# Side-chain recognition between a nanobody and a helical protein surface

The target was a colicin D immunity protein domain-containing protein from Denitrovibrio.

Target sequence: MDVFDKMLKEAIRAARDEDLPDSVLEQIKYIYDNKTKFTDISLIDELVERLEDYEPFADVGCGNESYSTADVKRAVENILSR

Starting nanobody: QVQLVESGGGSVQAGGSLRLSCAASGNIFSFKQMGWFRQAPGKEREGVAALLLHLEITYYADSVKGRFTVSLDNAKNTVYLQMNSLKPEDTALYYCAASEALDVWFPLKESSYDYWGQGTQVTVSA

Structure prediction before any mutation:
Amino acid sequence: MDVFDKMLKEAIRAARDEDLPDSVLEQIKYIYDNKTKFTDISLIDELVERLEDYEPFADVGCGNESYSTADVKRAVENILSR
Amino acid sequence: QVQLVESGGGSVQAGGSLRLSCAASGNIFSFKQMGWFRQAPGKEREGVAALLLHLEITYYADSVKGRFTVSLDNAKNTVYLQMNSLKPEDTALYYCAASEALDVWFPLKESSYDYWGQGTQVTVSA
């Protein structure tokens, strides 16, 4: 399973189980469908990390290393701006 | 041209089990998702289960959740539908379907699929 497959799989899980907004899932699906345009793999790796540890209301997690919806959105924006 | 061939339909008592198979001829690796649909007499055809092949994600209709399981045998280019705890309401003509595109939002919708089998009858008696 390549990094883009992992990215989309984790985004689908986050949308089904953790209320990731559909608009964010649409952007991630766009990246997946156009992966040849997104050659900076380090940005894809960062998005995957944030999706793996995504909690939609994570502001300050006591004993948790988690990412909020805003953190995921910022990683997506960094990919799309390049 | 890819063809989809269903098998494993038949008659069974309520509470019984059946396993349907959908074999693809040709290049199954071009497909991104496969699904199972059913149509009871006098009703619209409905999605039952779907599998996003490379992502290994499954979807189920609420009416079959916990009773039906979809799986893939890569070596045989075959998708299975394991149907347990069958009810008379499960009586229908069952279709296998496939698509070369992913529909992550509506994987149980007919419009998401381009290739269809001929169907196999499942009859569940009380």

The site was mainly helical, comprising target residues Asp5, Leu8, Lys9, Ile12 and Arg16 in one stretch and Asp22, Leu25, Glu26, Lys29 and Tyr32 in another, with Met1 in a loop. The nanobody approached it through its CDR2 and CDR3 loops.

All structures and effects on binding described here were computed, and none was measured in a laboratory. Each mutant was made from, and compared with, the working design, meaning the best sequence up to that point. Changes were carried forward only where stated.

## 1. L55Y/V104W

Two aliphatic binder residues became aromatic. Leu55 in CDR2 had rested against target Asp5 and Leu8, with a backbone hydrogen bond to Lys9, while Val104 in CDR3 had touched target Ile12 and Lys29. The mutant ranked far lower. No reliable binding arrangement emerged, suggesting that one or both rings were too bulky.

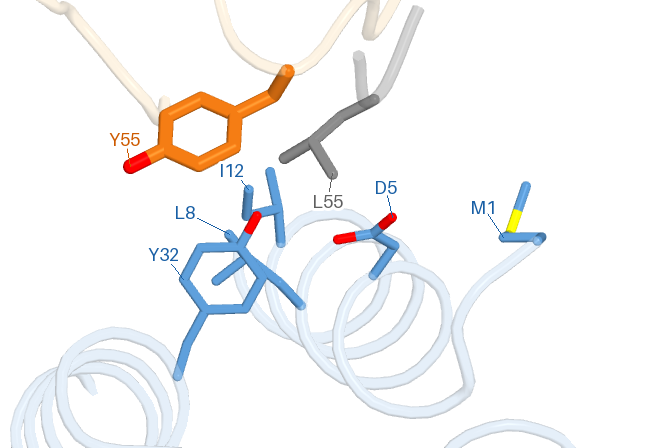
L55Y near target Asp5, Leu8 and Ile12, with the old side chain gray, the new one orange and target residues blue. Dashes in these pictures mark polar contacts in a single prediction; only those that persist from model to model count as bonds in the text.

## 2. L55R/V104F

Arginine replaced the leucine beside target Asp5 and Leu8, and phenylalanine the valine beside Ile12 and Lys29. Predicted affinity was much lower, and the nanobody's placement was uncertain. Any attraction between arginine and Asp5 was presumably outweighed by added bulk or repulsion from target Lys9.

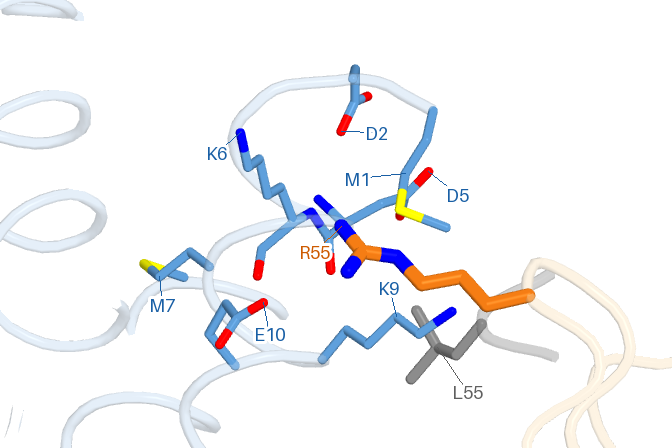
L55R overlaid on the earlier pose, near target Asp5, Lys6 and Lys9.

## 3. L55N

Binder Leu55, the neighbour of target Asp5 and Leu8, was changed alone to asparagine. This was predicted to be deleterious and gave no well-defined complex. Asparagine is close to leucine in size but polar, so the position probably depended on nonpolar surface.

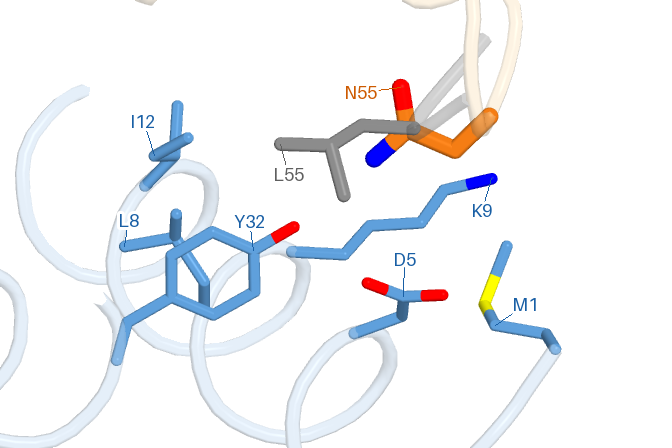
L55N overlaid on the earlier pose, near target Asp5, Leu8 and Lys9.

## 4. L55V

The same leucine was shortened to valine, which is also nonpolar. The change was predicted to be neutral. Valine lay against target Asp5, Leu8 and Lys9, and this packing may have offset the loss of the backbone hydrogen bond. The working design kept leucine.

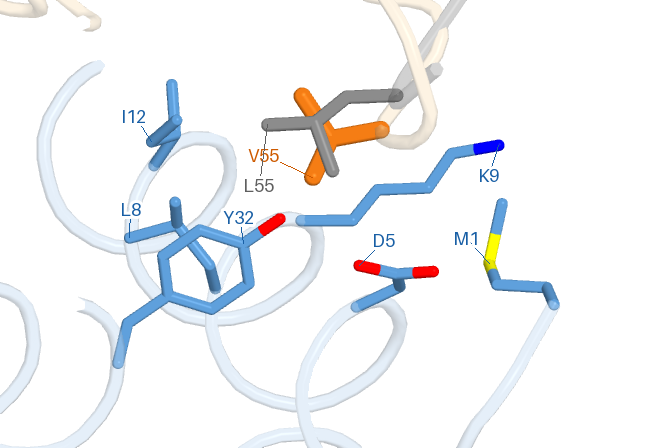
L55V beside target Asp5, Leu8 and Lys9.

## 5. Y59G/V104D

Binder Tyr59, which leaned on target Arg16, became glycine, and Val104, against target Ile12 and Lys29, became aspartate. The pair ranked far lower, with no dependable pose. Removing the ring and placing a charge beside Ile12 were both plausible causes.

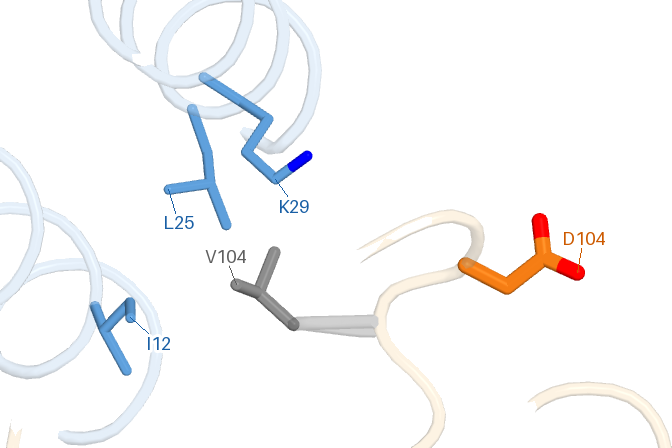
V104D overlaid on the earlier pose, near target Ile12, Leu25 and Lys29.

## 6. E56Q/T58D

Binder Glu56, which only grazed target Lys9, became glutamine, and Thr58, which only grazed Arg16, became aspartate. Predicted affinity was essentially unchanged. Gln56 remained peripheral, while Asp58 made a backbone hydrogen bond to Arg16. Moving a negative charge from one basic neighbour to another may have been an even trade.

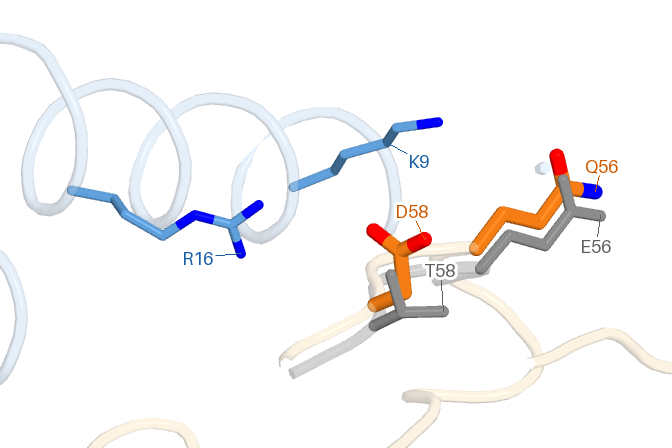
E56Q/T58D beside target Lys9 and Arg16.

## 7. L102V

In CDR3, Leu102, which contacted target Tyr32, was shortened to valine. The mutant ranked higher and became the working design. Val102 packed against target Lys29 and formed a backbone hydrogen bond to it, while binder Val104 now reached target Leu8. The smaller residue probably let the loop settle more closely, although binder Lys32 came near the like charge of target Lys35.

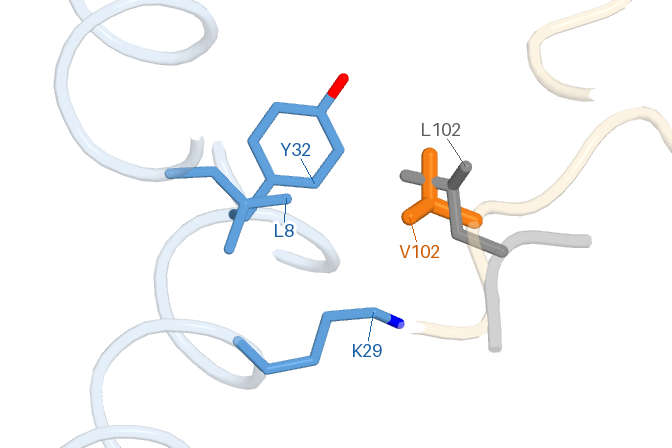
L102V with target Leu8, Lys29 and Tyr32.

## 8. E56Y/W105N

Binder Glu56, at the fringe of target Lys9, became tyrosine, and Trp105, spread across target Asp22, Leu25 and Glu26, became asparagine. The combination was predicted to be strongly deleterious, and the complex could not be placed reliably. Loss of the broad indole surface was a likely cause, though neither change was tested alone.

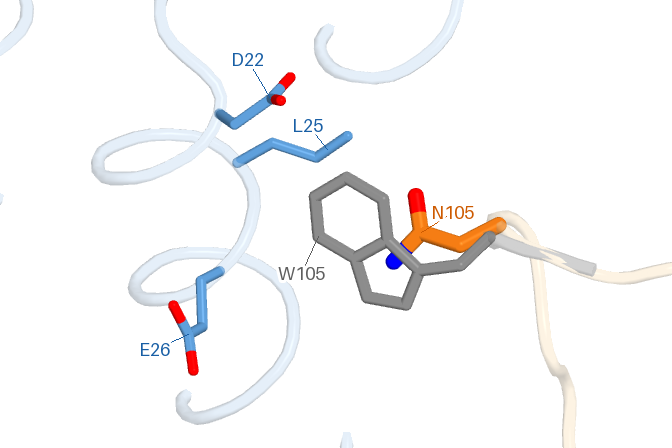
W105N overlaid on the earlier pose, near target Asp22, Leu25 and Glu26.

## 9. L55V

With Val102 now present, valine again replaced binder Leu55, which still touched target Asp5 and Leu8 and bonded to Lys9. This time the mutant ranked lower. Valine contacted all three without the hydrogen bond, as before, but binder Val104 lost its new contact with Leu8. The fit of one loop thus appeared to depend on the other.

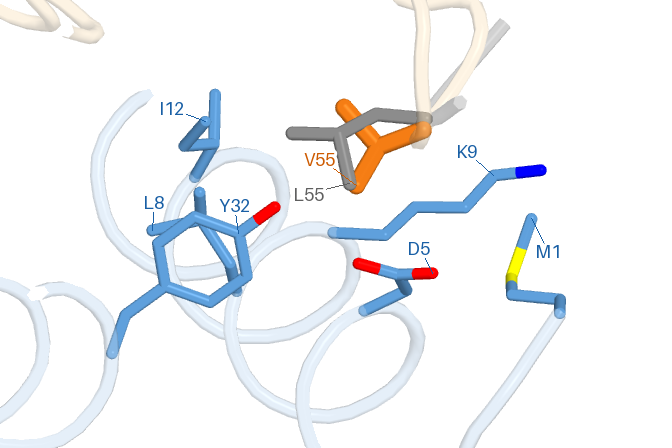
L55V among target Asp5, Leu8, Lys9 and Ile12.

## 10. L55G/V104L

Glycine removed the binder side chain lying on target Asp5 and Leu8, while leucine replaced Val104 among target Leu8, Ile12, Leu25 and Lys29. Predicted affinity was far lower, with no settled binding geometry. Lost packing in CDR2, a poor fit in CDR3, or both could have been responsible.

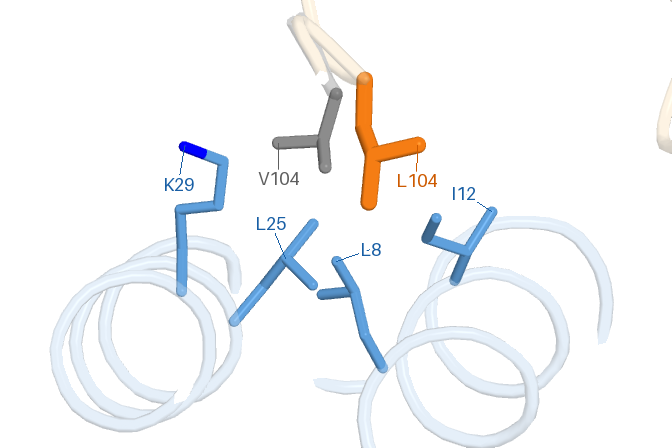
V104L overlaid on the earlier pose, among target Leu8, Ile12, Leu25 and Lys29.

## 11. F29L/I57T

Phe29 in CDR1, which had no consistent target contact, became leucine, and binder Ile57, resting on target Lys9 and Ile12, became threonine. The pair was predicted to be beneficial, and both changes entered the working design. Leu29 stayed outside the interface, and Thr57 merely brushed target Lys9, Ile12 and Arg16. These contacts did not explain the gain.

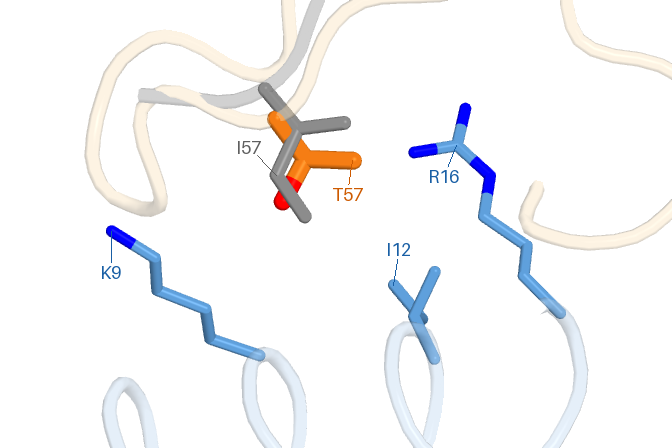
I57T beside target Lys9, Ile12 and Arg16.

## 12. Y59F

Binder Tyr59, lying against target Arg16, lost its hydroxyl group. The mutant ranked about level with the working design and was not retained. Phenylalanine preserved the contact, implying that the ring mattered more than the hydroxyl. Aromatic faces commonly pair well with the flat, charged end of arginine.

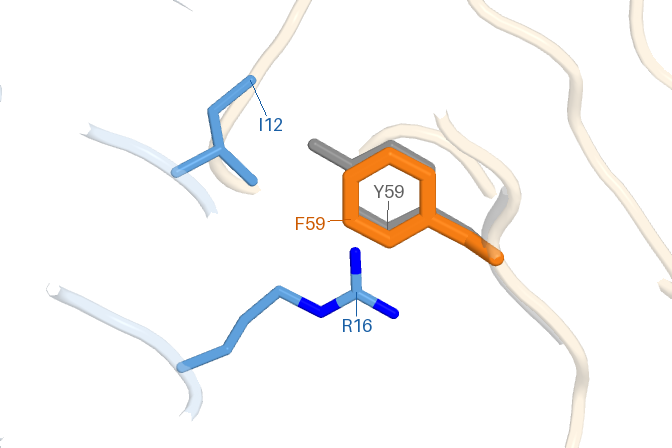
Y59F beside target Ile12 and Arg16.

## 13. T57Q/T58L

Glutamine replaced binder Thr57, loosely adjacent to target Lys9, Ile12 and Arg16, and leucine replaced Thr58, whose backbone by now bonded to Arg16. This mutant ranked much lower. Gln57 only skimmed Lys9 and Arg16, and Leu58 made no lasting contact. The larger side chains may have displaced this segment and so broken the hydrogen bond.

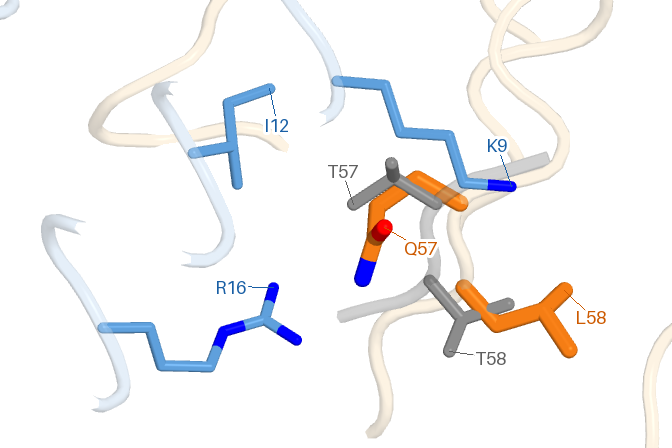
T57Q/T58L with target Lys9, Ile12 and Arg16.

## 14. Y59S/V104L

Serine replaced the binder's tyrosine on target Arg16, and leucine its valine among target Leu8, Ile12, Leu25 and Lys29. Together they were predicted to be strongly deleterious. Ser59 exchanged ring packing for a hydrogen bond to Arg16, perhaps a poor bargain. Leu104 kept the same neighbours as valine, so any cost there was not evident from the contacts.

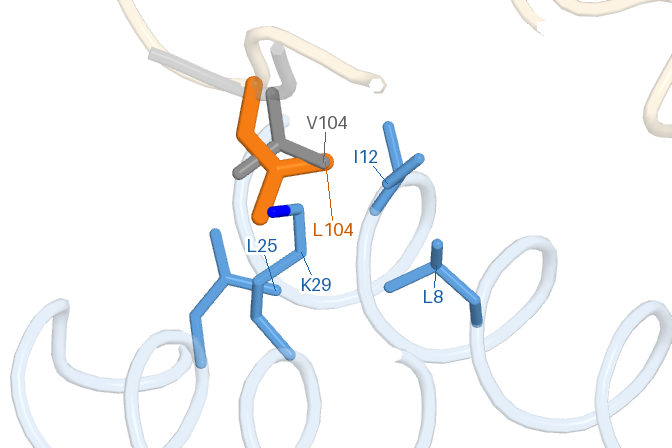
V104L among target Leu8, Ile12, Leu25 and Lys29.

## 15. L55K

Lysine took the place of binder Leu55, which now packed against target Asp5, Leu8 and Lys9 and retained its backbone bond. Predicted affinity was much lower, and no convincing pose remained. A positive charge next to Leu8 and Lys9 probably cost more than pairing with Asp5 could return.

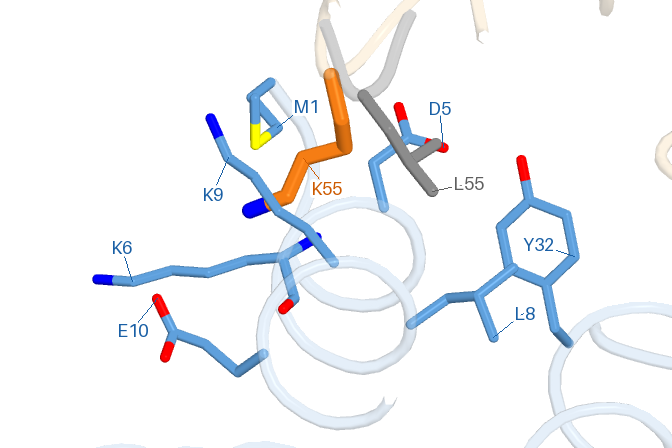
L55K overlaid on the earlier pose, near target Asp5, Leu8 and Lys9.

## 16. L52Q/Y59F

Binder Leu52, in marginal contact with target Ile12, became glutamine, and Tyr59, on target Arg16, became phenylalanine. The mutant ranked lower. Gln52 remained marginal, and Phe59 only grazed Ile12 and Arg16. Binder Glu56 gained contact with target Met1, but Thr58 lost its bond to Arg16 and Val102 its packing against target Lys29. Since Y59F alone had been neutral, the glutamine was the likelier source of the disturbance.

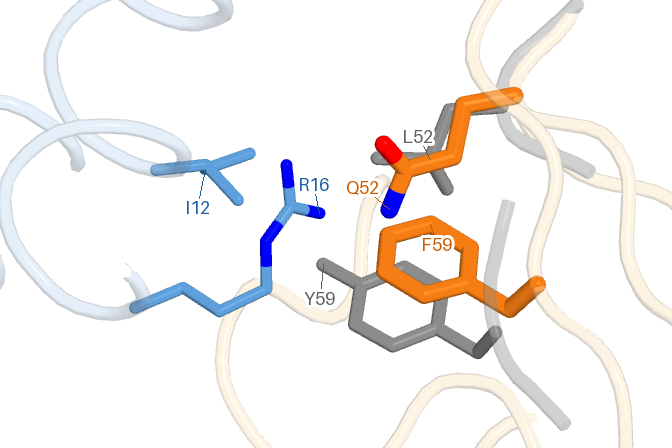
L52Q/Y59F beside target Ile12 and Arg16.

## 17. Y59S

Binder Tyr59, the partner of target Arg16, was changed to serine alone. Predicted affinity was lower. Serine again hydrogen-bonded to Arg16, apparently without making up for the ring. The penalty was smaller than for Y59S/V104L, suggesting that V104L had carried a cost of its own.

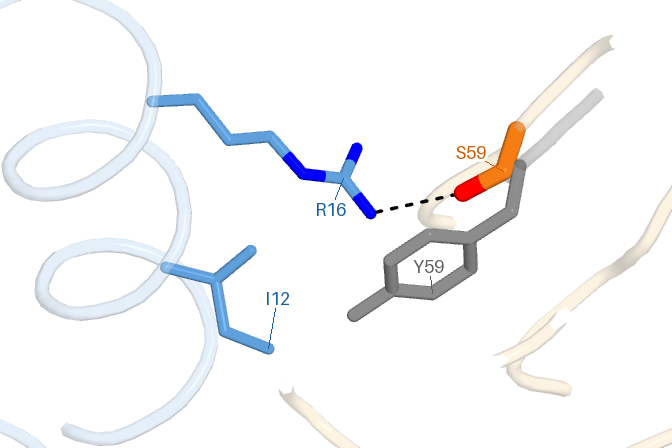
Y59S beside target Ile12 and Arg16.

## 18. Y59F/V104I

Phenylalanine replaced the tyrosine on target Arg16, and isoleucine the valine among target Leu8, Ile12, Leu25 and Lys29. The mutant ranked higher, and both changes were carried forward. Each residue kept its partners, while binder Thr57 gained packing against Ile12 and Val102 against target Tyr32. Given the neutral result for Y59F alone, isoleucine probably supplied the gain, adding a carbon while preserving valine's branch near the backbone.

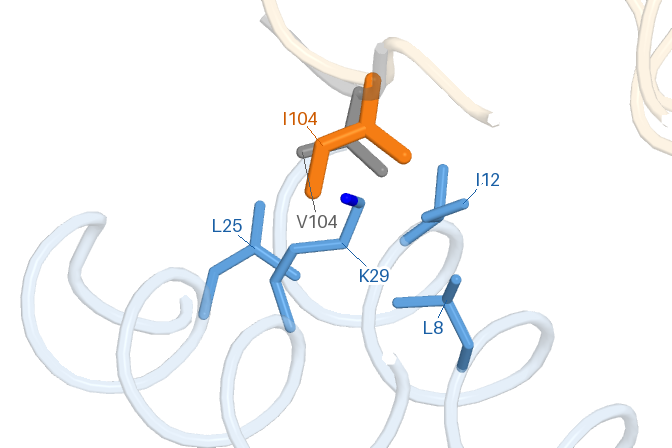
V104I among target Leu8, Ile12, Leu25 and Lys29.

## 19. V102T/I104L

Binder Val102, against target Lys29 and Tyr32, became threonine, and Ile104, against Leu8, Ile12, Leu25 and Lys29, became leucine. The pair was predicted to be strongly deleterious. Thr102 kept its interactions with Lys29 but lost Tyr32, and Leu104 lost Leu8. As size had hardly changed, added polarity, altered branching or both were the likely causes.

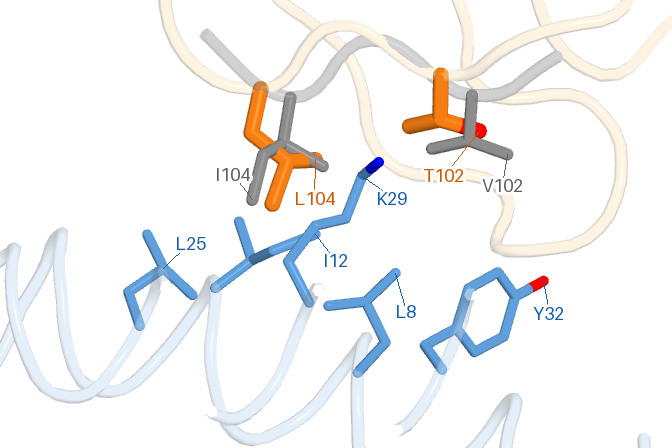
V102T/I104L with target Leu8, Ile12, Leu25, Lys29 and Tyr32.

## The resulting design and the target's preferences

The best design was mutant 18, which carried F29L/I57T/Y59F/L102V/V104I. It ranked far higher than the starting nanobody, and its interface was predicted with moderate confidence.

Final nanobody: QVQLVESGGGSVQAGGSLRLSCAASGNILSFKQMGWFRQAPGKEREGVAALLLHLETTFYADSVKGRFTVSLDNAKNTVYLQMNSLKPEDTALYYCAASEAVDIWFPLKESSYDYWGQGTQVTVSA

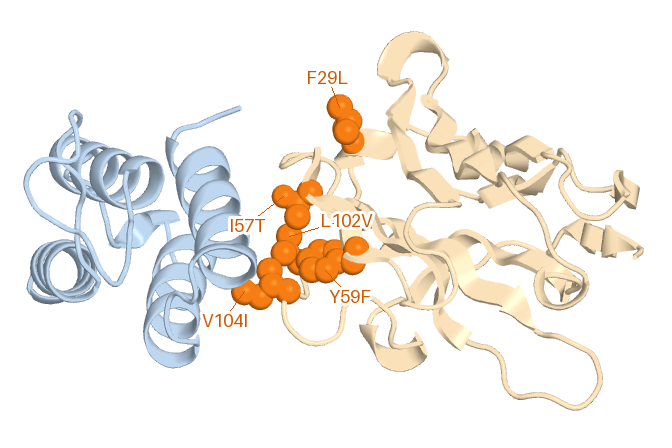
The final complex, with the target pale blue, the binder pale orange and side chains differing from the start as orange spheres.

In CDR3, the predictions favored nonpolar, β-branched residues: Ile104 against target Leu8, Ile12, Leu25 and Lys29, and Val102 against Lys29 and Tyr32, with a backbone bond to Lys29. Beside them, the large ring of Trp105 covered target Asp22, Leu25 and Glu26. In CDR2, they favored Leu55 against target Asp5, Leu8 and Lys9, an aromatic ring at position 59 against Arg16, and a backbone bond from Thr58 to that arginine. Thr57 touched target Ile12, but its benefit was never separated from that of F29L.

The predictions disfavored polar or charged residues at binder position 55 and serine at 59. On the less direct evidence of paired changes, they also disfavored leucine, aromatics or aspartate at 104, polar replacements at 52, 102 and 105, and larger residues at 57 and 58. Despite its many charges, the modelled site was best matched by closely fitted nonpolar side chains supported by backbone hydrogen bonds.